Student: How does a binder cover greasy helical surface when charged side chains lie all around it? That is the problem posed by this site on an HTH araC/xylS-type domain-containing protein from Ruminococcus.

The target sequence is: MRSNDGITPTEKALAEETFAFCMEHLQEHYTIAYLSGRAGVSPTKLKQVFRRVYGASLFAYIRRAKMDFAARELAKSNCRIIDIAEACGYDNASKFSAAFRAVHGITPRAYRNQIRSQEPSLSSE

The starting minibinder is: SRLEAALESLFGRYREKIRAARSDEEAERVLEEFAKAAMRELRRSDPGGESREFRVLVLRFKLRFYGIYQAVLRELRQ

Tutor: It has to bury nonpolar groups without stranding charges away from water. The structures here are computed, and every gain or loss in binding is a model's judgment of the interface, not a measurement. At the start, the binder's third helix lays L59, L63 and Y66 around target F69, while binder arginines pair with target E24, D83 and E86.

Student: What happens with R52L, L63Q and R74A together?

Tutor: That mutant is far less likely to bind, by the model, so the start remains the working design. Originally, binder R52 forms salt bridges with target D83 and E86, L63 nestles among target M23, L26, K66, F69 and C88, and R74 holds target V53 and Y54. The mutant cannot be placed reliably, so its contacts are unknown. Lost charge pairs or a polar amide in a greasy hollow could be responsible, but no change is isolated.

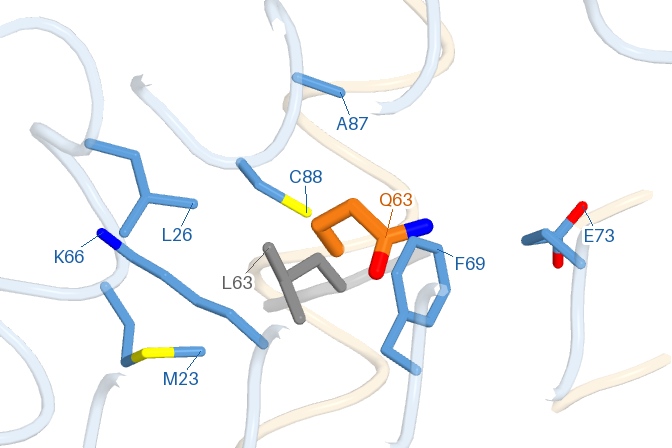
L63Q, overlaid on the earlier design's pose, with the old side chain gray, the new one orange and target residues including M23, L26 and F69 blue. Only one of the repeated predictions is pictured each time, with dashes for its possible hydrogen bonds; some don't hold up in repeat predictions, and the text doesn't count them.

Student: What about S9R, R15K and A71I?

Tutor: These are predicted to be beneficial, and all three enter the working design. Binder A71 has no steady partner, whereas I71 reaches target E16 and F19, and binder Q70 now meets F19 too. Binder K15 gains a salt bridge to target E24, while position 9 stays out of contact. The added nonpolar cover and the new charge pair may both contribute.

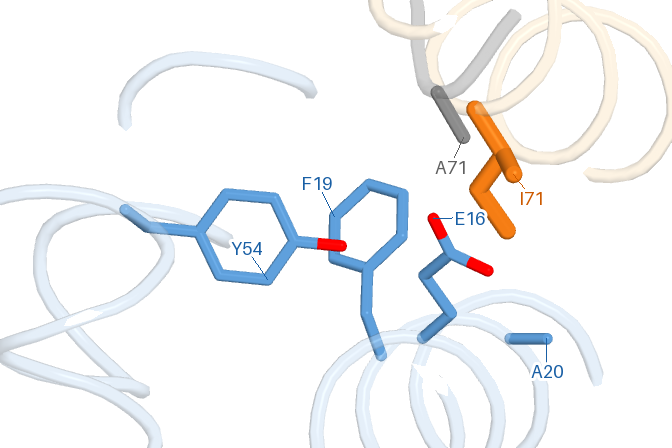
A71I beside target E16, F19, A20 and Y54.

Student: And R52N, Y66W and G67Y?

Tutor: They are expected to hurt and are dropped. Binder Y67 covers target F19, A20 and M23, where glycine offers little, but N52 loses the salt bridges to target D83 and E86, and W66 loses target D68. Binder R55, Q70 and R74 also give up contacts. Those losses may outweigh the new packing.

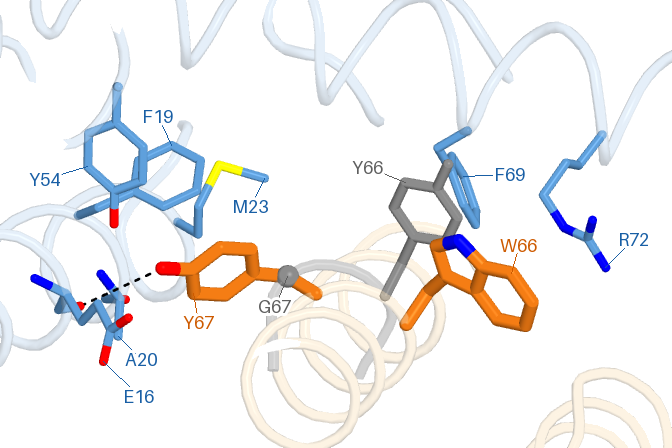
G67Y and Y66W with target F19, A20, M23, F69 and R72.

Student: How does L63V with R74Q fare?

Tutor: It is predicted to be neutral, so the working design stands. Of the leucine's partners, valine keeps only target L26 and F69. Glutamine gives up target V53, stays against Y54 and hydrogen bonds to Y61. A smaller nonpolar residue seems tolerable at binder position 63, at least in this pairing.

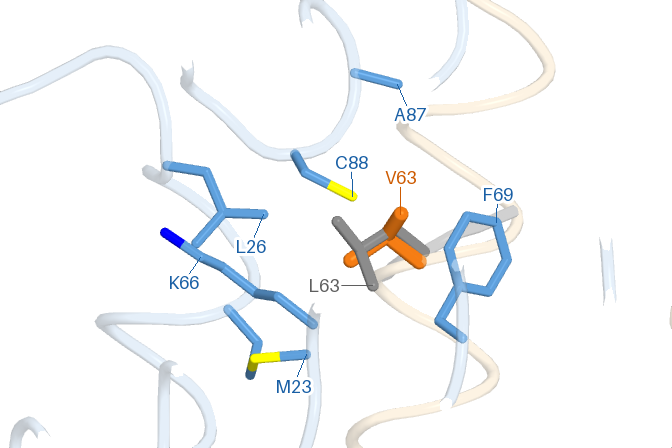
L63V among target M23, L26, F69 and C88.

Student: What does R55K do alone?

Tutor: The model finds it about as likely to bind, and it is not kept. Binder R55 pairs with target D83 but also sits near the positive target R80; lysine has no steady contact. Losing an attraction and a repulsion together may cancel out.

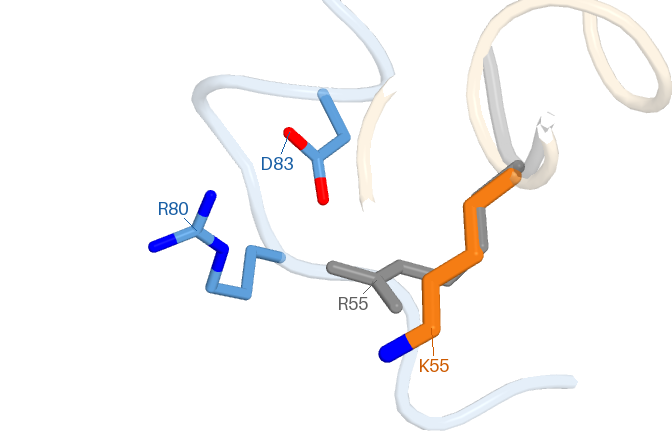
R55K with target R80 and D83.

Student: And R74H?

Tutor: This mutant is more likely to bind, by the model, and becomes the working design. Like arginine, histidine hydrogen bonds to the backbone of target V53 and rests against V53 and Y54, so these contacts do not explain the gain. Elsewhere, binder E28 and E75 add packing against target R72 and K12 respectively, while binder Q78 loses its hydrogen bond to K12.

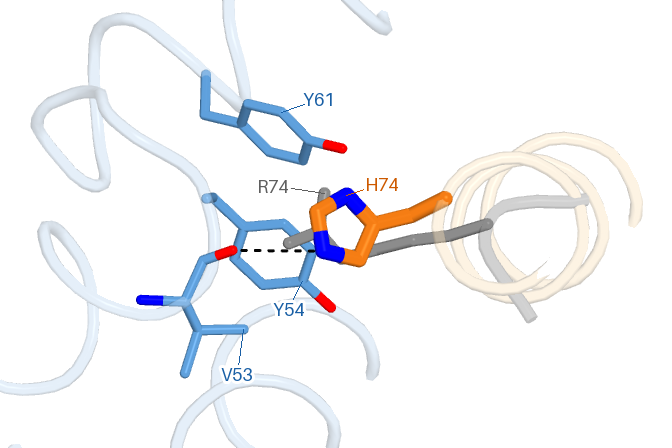
R74H beside target V53, Y54 and Y61.

Student: Suppose K62W comes with H74K.

Tutor: The pair is predicted to be deleterious and is set aside. Tryptophan still touches target F69 and E73 but cannot form the lysine's salt bridge to E73. Binder K74 keeps the backbone hydrogen bond but no longer packs against target V53. Either change could be the cause, and a new bridge from binder E32 to target K76 apparently does not compensate.

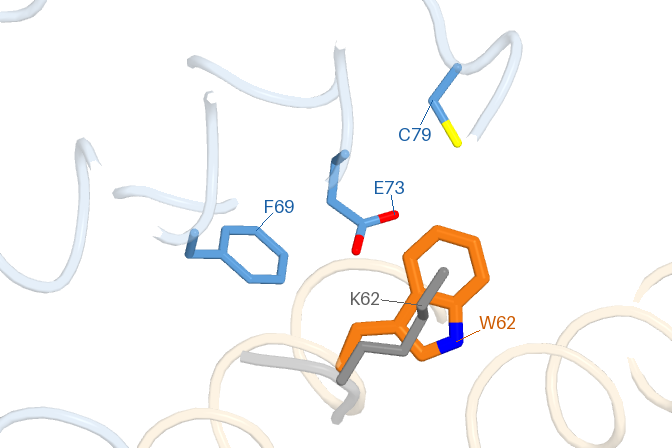
K62W with target F69, E73 and C79.

Student: What about Y66F?

Tutor: It is expected to make little difference, and tyrosine stays. Both rings lie against target D68, F69 and R72, with phenylalanine adding A65. This suggests the hydroxyl contributes little.

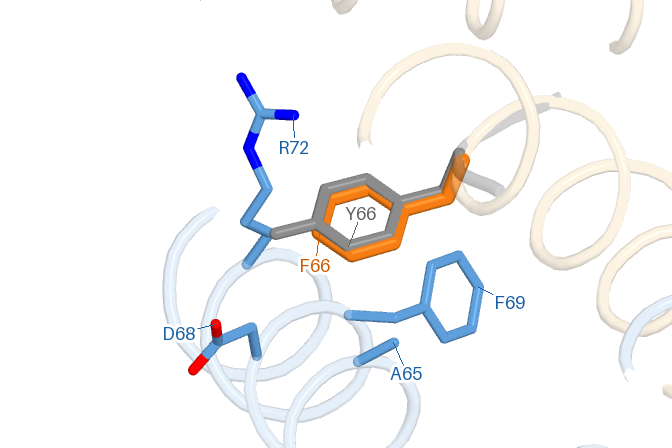
Y66F against target A65, D68, F69 and R72.

Student: How about E28Q and I71T?

Tutor: That mutant is less likely to bind, by the model, and is discarded. Binder Q28 makes a hydrogen bond to target R72 in place of a salt bridge. Binder T71 keeps target E16 but loses F19, plausibly because threonine is shorter and more polar than isoleucine. The two effects cannot be separated.

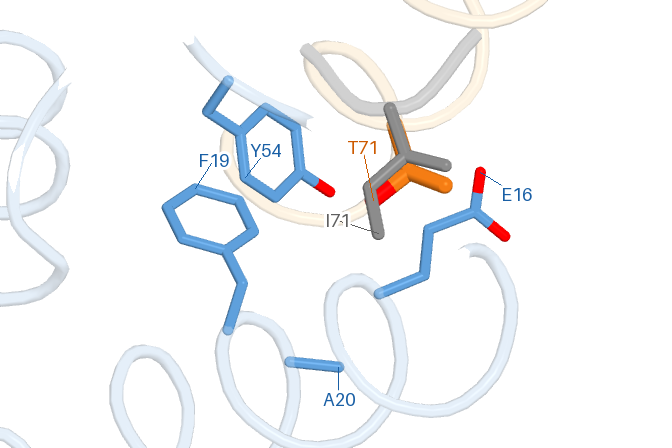
I71T near target E16, F19, A20 and Y54.

Student: And L59R with K62Y?

Tutor: These are expected to hurt, so neither is kept. Binder L59 fits among target E73, C79, D83, I84 and A87. Arginine there gains a salt bridge to E73 but loses D83 and I84, while binder Y62 gives up the lysine's bridge to that same glutamate. A charged group may suit the leucine's niche poorly, though the tyrosine could share the blame.

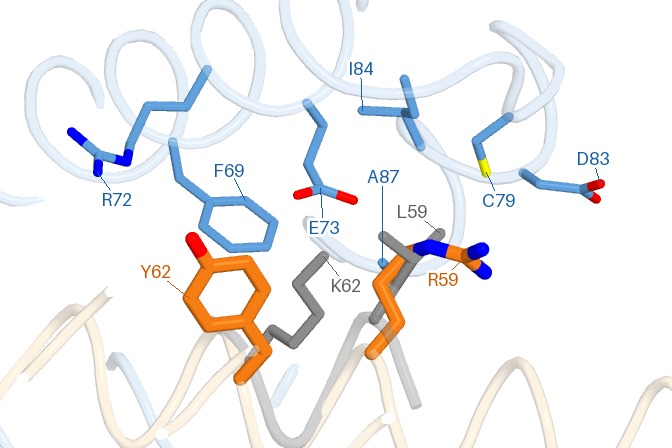
L59R and K62Y with target F69, E73, C79, D83, I84 and A87.

Student: What does R64H do?

Tutor: The change is predicted to be neutral and is not adopted. Histidine stays against target E24 without the arginine's salt bridge, so that bridge seems to add little.

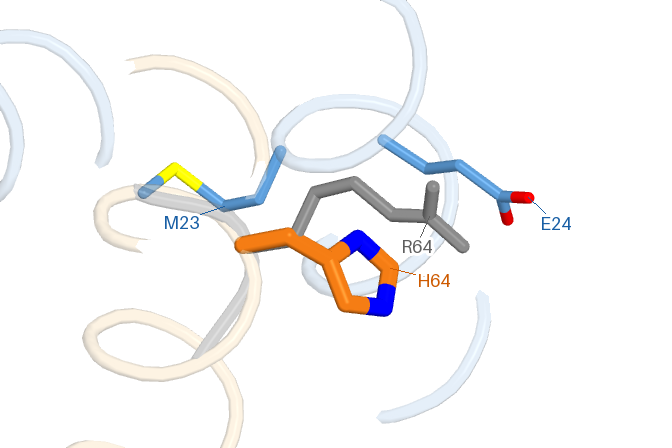
R64H beside target M23 and E24.

Student: What about E32D and E75R?

Tutor: They are expected to help, and both join the working design. Binder E32 has no steady contact, but the shorter D32 forms salt bridges with target R72 and K76. Binder E75 pairs with target K12 while lying near the negative target E16; arginine leaves K12 and pairs with E16. Better charge matching is a likely reason, though neither change is tested alone.

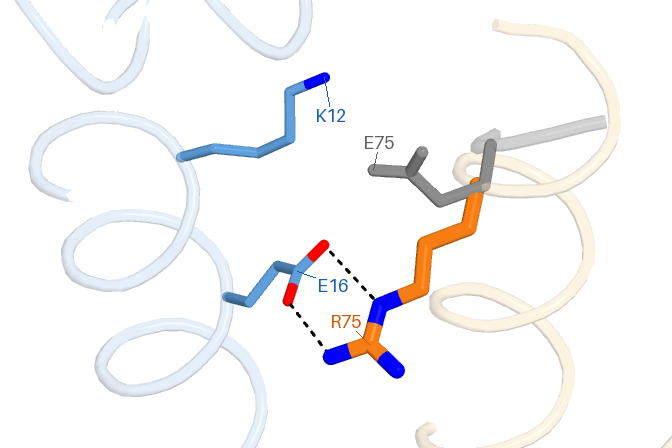
E75R with target K12 and E16.

Student: How do M39R and R60K fare?

Tutor: Binding is about as likely as before, by the model, and the working design stands. Binder M39 only grazes target C79, and arginine there finds no steady partner. Binder K60 still lies against target Q27 and A87 but lacks the arginine's hydrogen bond to Q27 and salt bridge to E86, at no apparent cost.

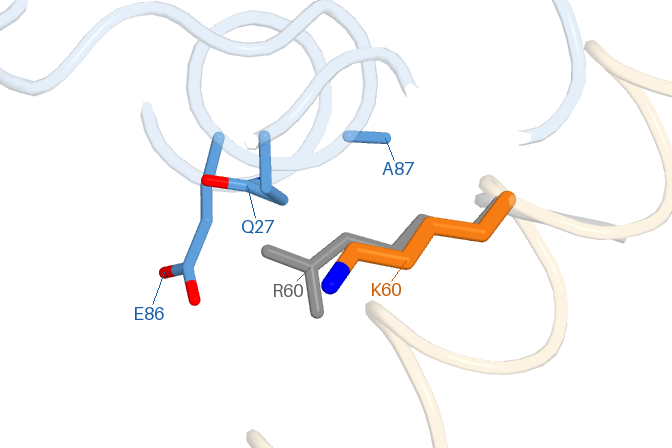
R60K near target Q27, E86 and A87.

Student: And R60K with I18L instead?

Tutor: This too is predicted to be neutral and is left out. Binder position 18 has no steady target contact with either side chain, and K60 loses the same polar links, strengthening the inference that they are dispensable.

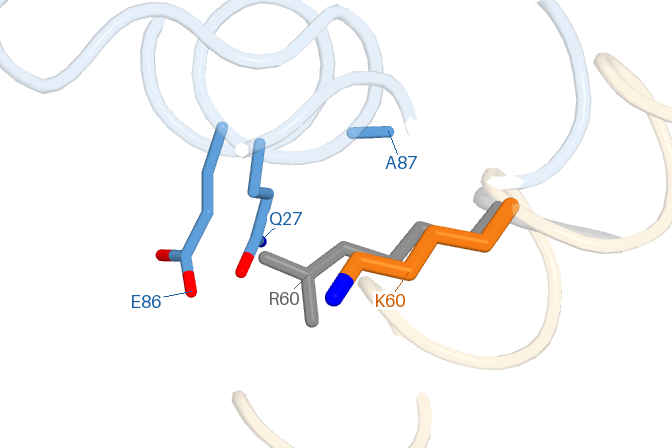
R60K with target Q27, E86 and A87.

Student: What does Y66F do in the current working design?

Tutor: It is again expected neither to help nor to hurt, so tyrosine remains. Phenylalanine keeps target D68, F69 and R72 but this time loses A65, a contact that seems to matter little either way.

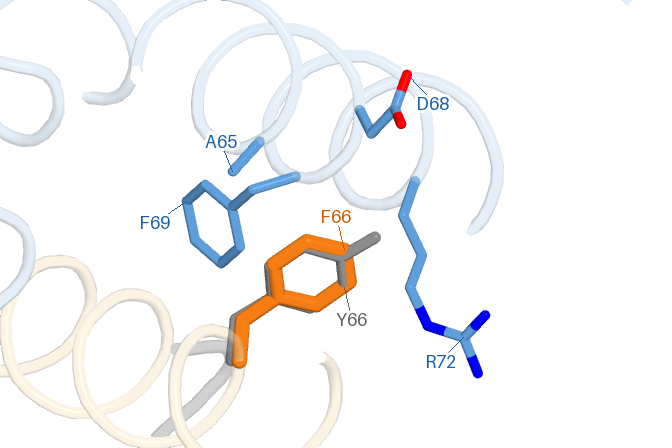
Y66F beside target A65, D68, F69 and R72.

Student: And K62G?

Tutor: The model predicts a neutral change, and it is not carried forward. Glycine loses the salt bridge to target E73 and only brushes F69. Losing that bridge therefore probably does not explain the tryptophan and tyrosine mutants at this position; their bulk or their companion changes are better suspects.

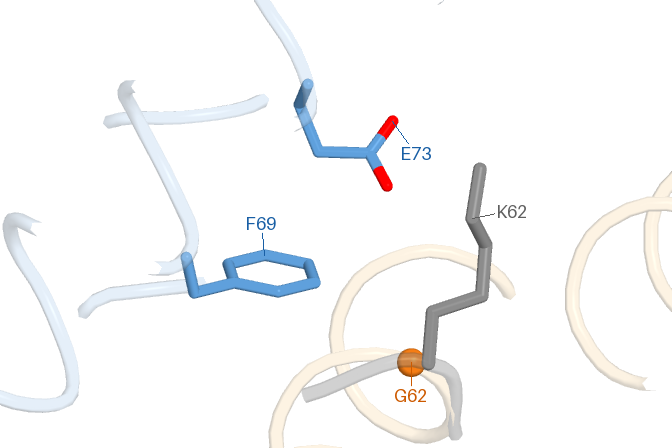
K62G with target F69 and E73.

Student: Which design comes out best overall?

Tutor: The one carrying S9R, R15K, E32D, A71I, R74H and E75R. By the model, it is far more likely to bind than the start, and its interface is confidently predicted.

Its sequence is: SRLEAALERLFGRYKEKIRAARSDEEAERVLDEFAKAAMRELRRSDPGGESREFRVLVLRFKLRFYGIYQIVLHRLRQ

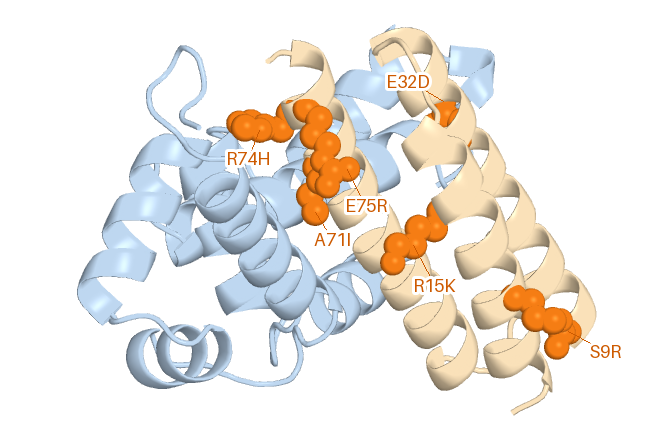
The whole final complex, with the target pale blue, the binder pale orange and side chains that differ from the start as orange spheres.

Student: So what does this target want from a binder?

Tutor: The predictions favor a helix with a nonpolar face and matched charges around it. On that face, they favor leucine at binder position 59 against target C79, I84 and A87, an aliphatic residue at 63 by target L26 and F69, and tyrosine or phenylalanine at 66 over target F69 and R72. Further along, they favor isoleucine at 71 on target F19 and histidine at 74 on target V53 and Y54. Only the histidine's benefit is shown in isolation.

Around that face, the favored design has acids at binder positions 28 and 32 facing the target's R72 and K76 patch, arginine at 52 facing target D83 and E86, and arginine at 75 facing target E16. The salt bridges from binder positions 55, 60, 62 and 64 each appear optional.

The cautions all come from combined changes, so they are less certain. The predictions disfavor polar or charged residues at binder positions 59, 63 and 71, removing the charge at 28 or 52, and adding bulky rings at 62 or 67.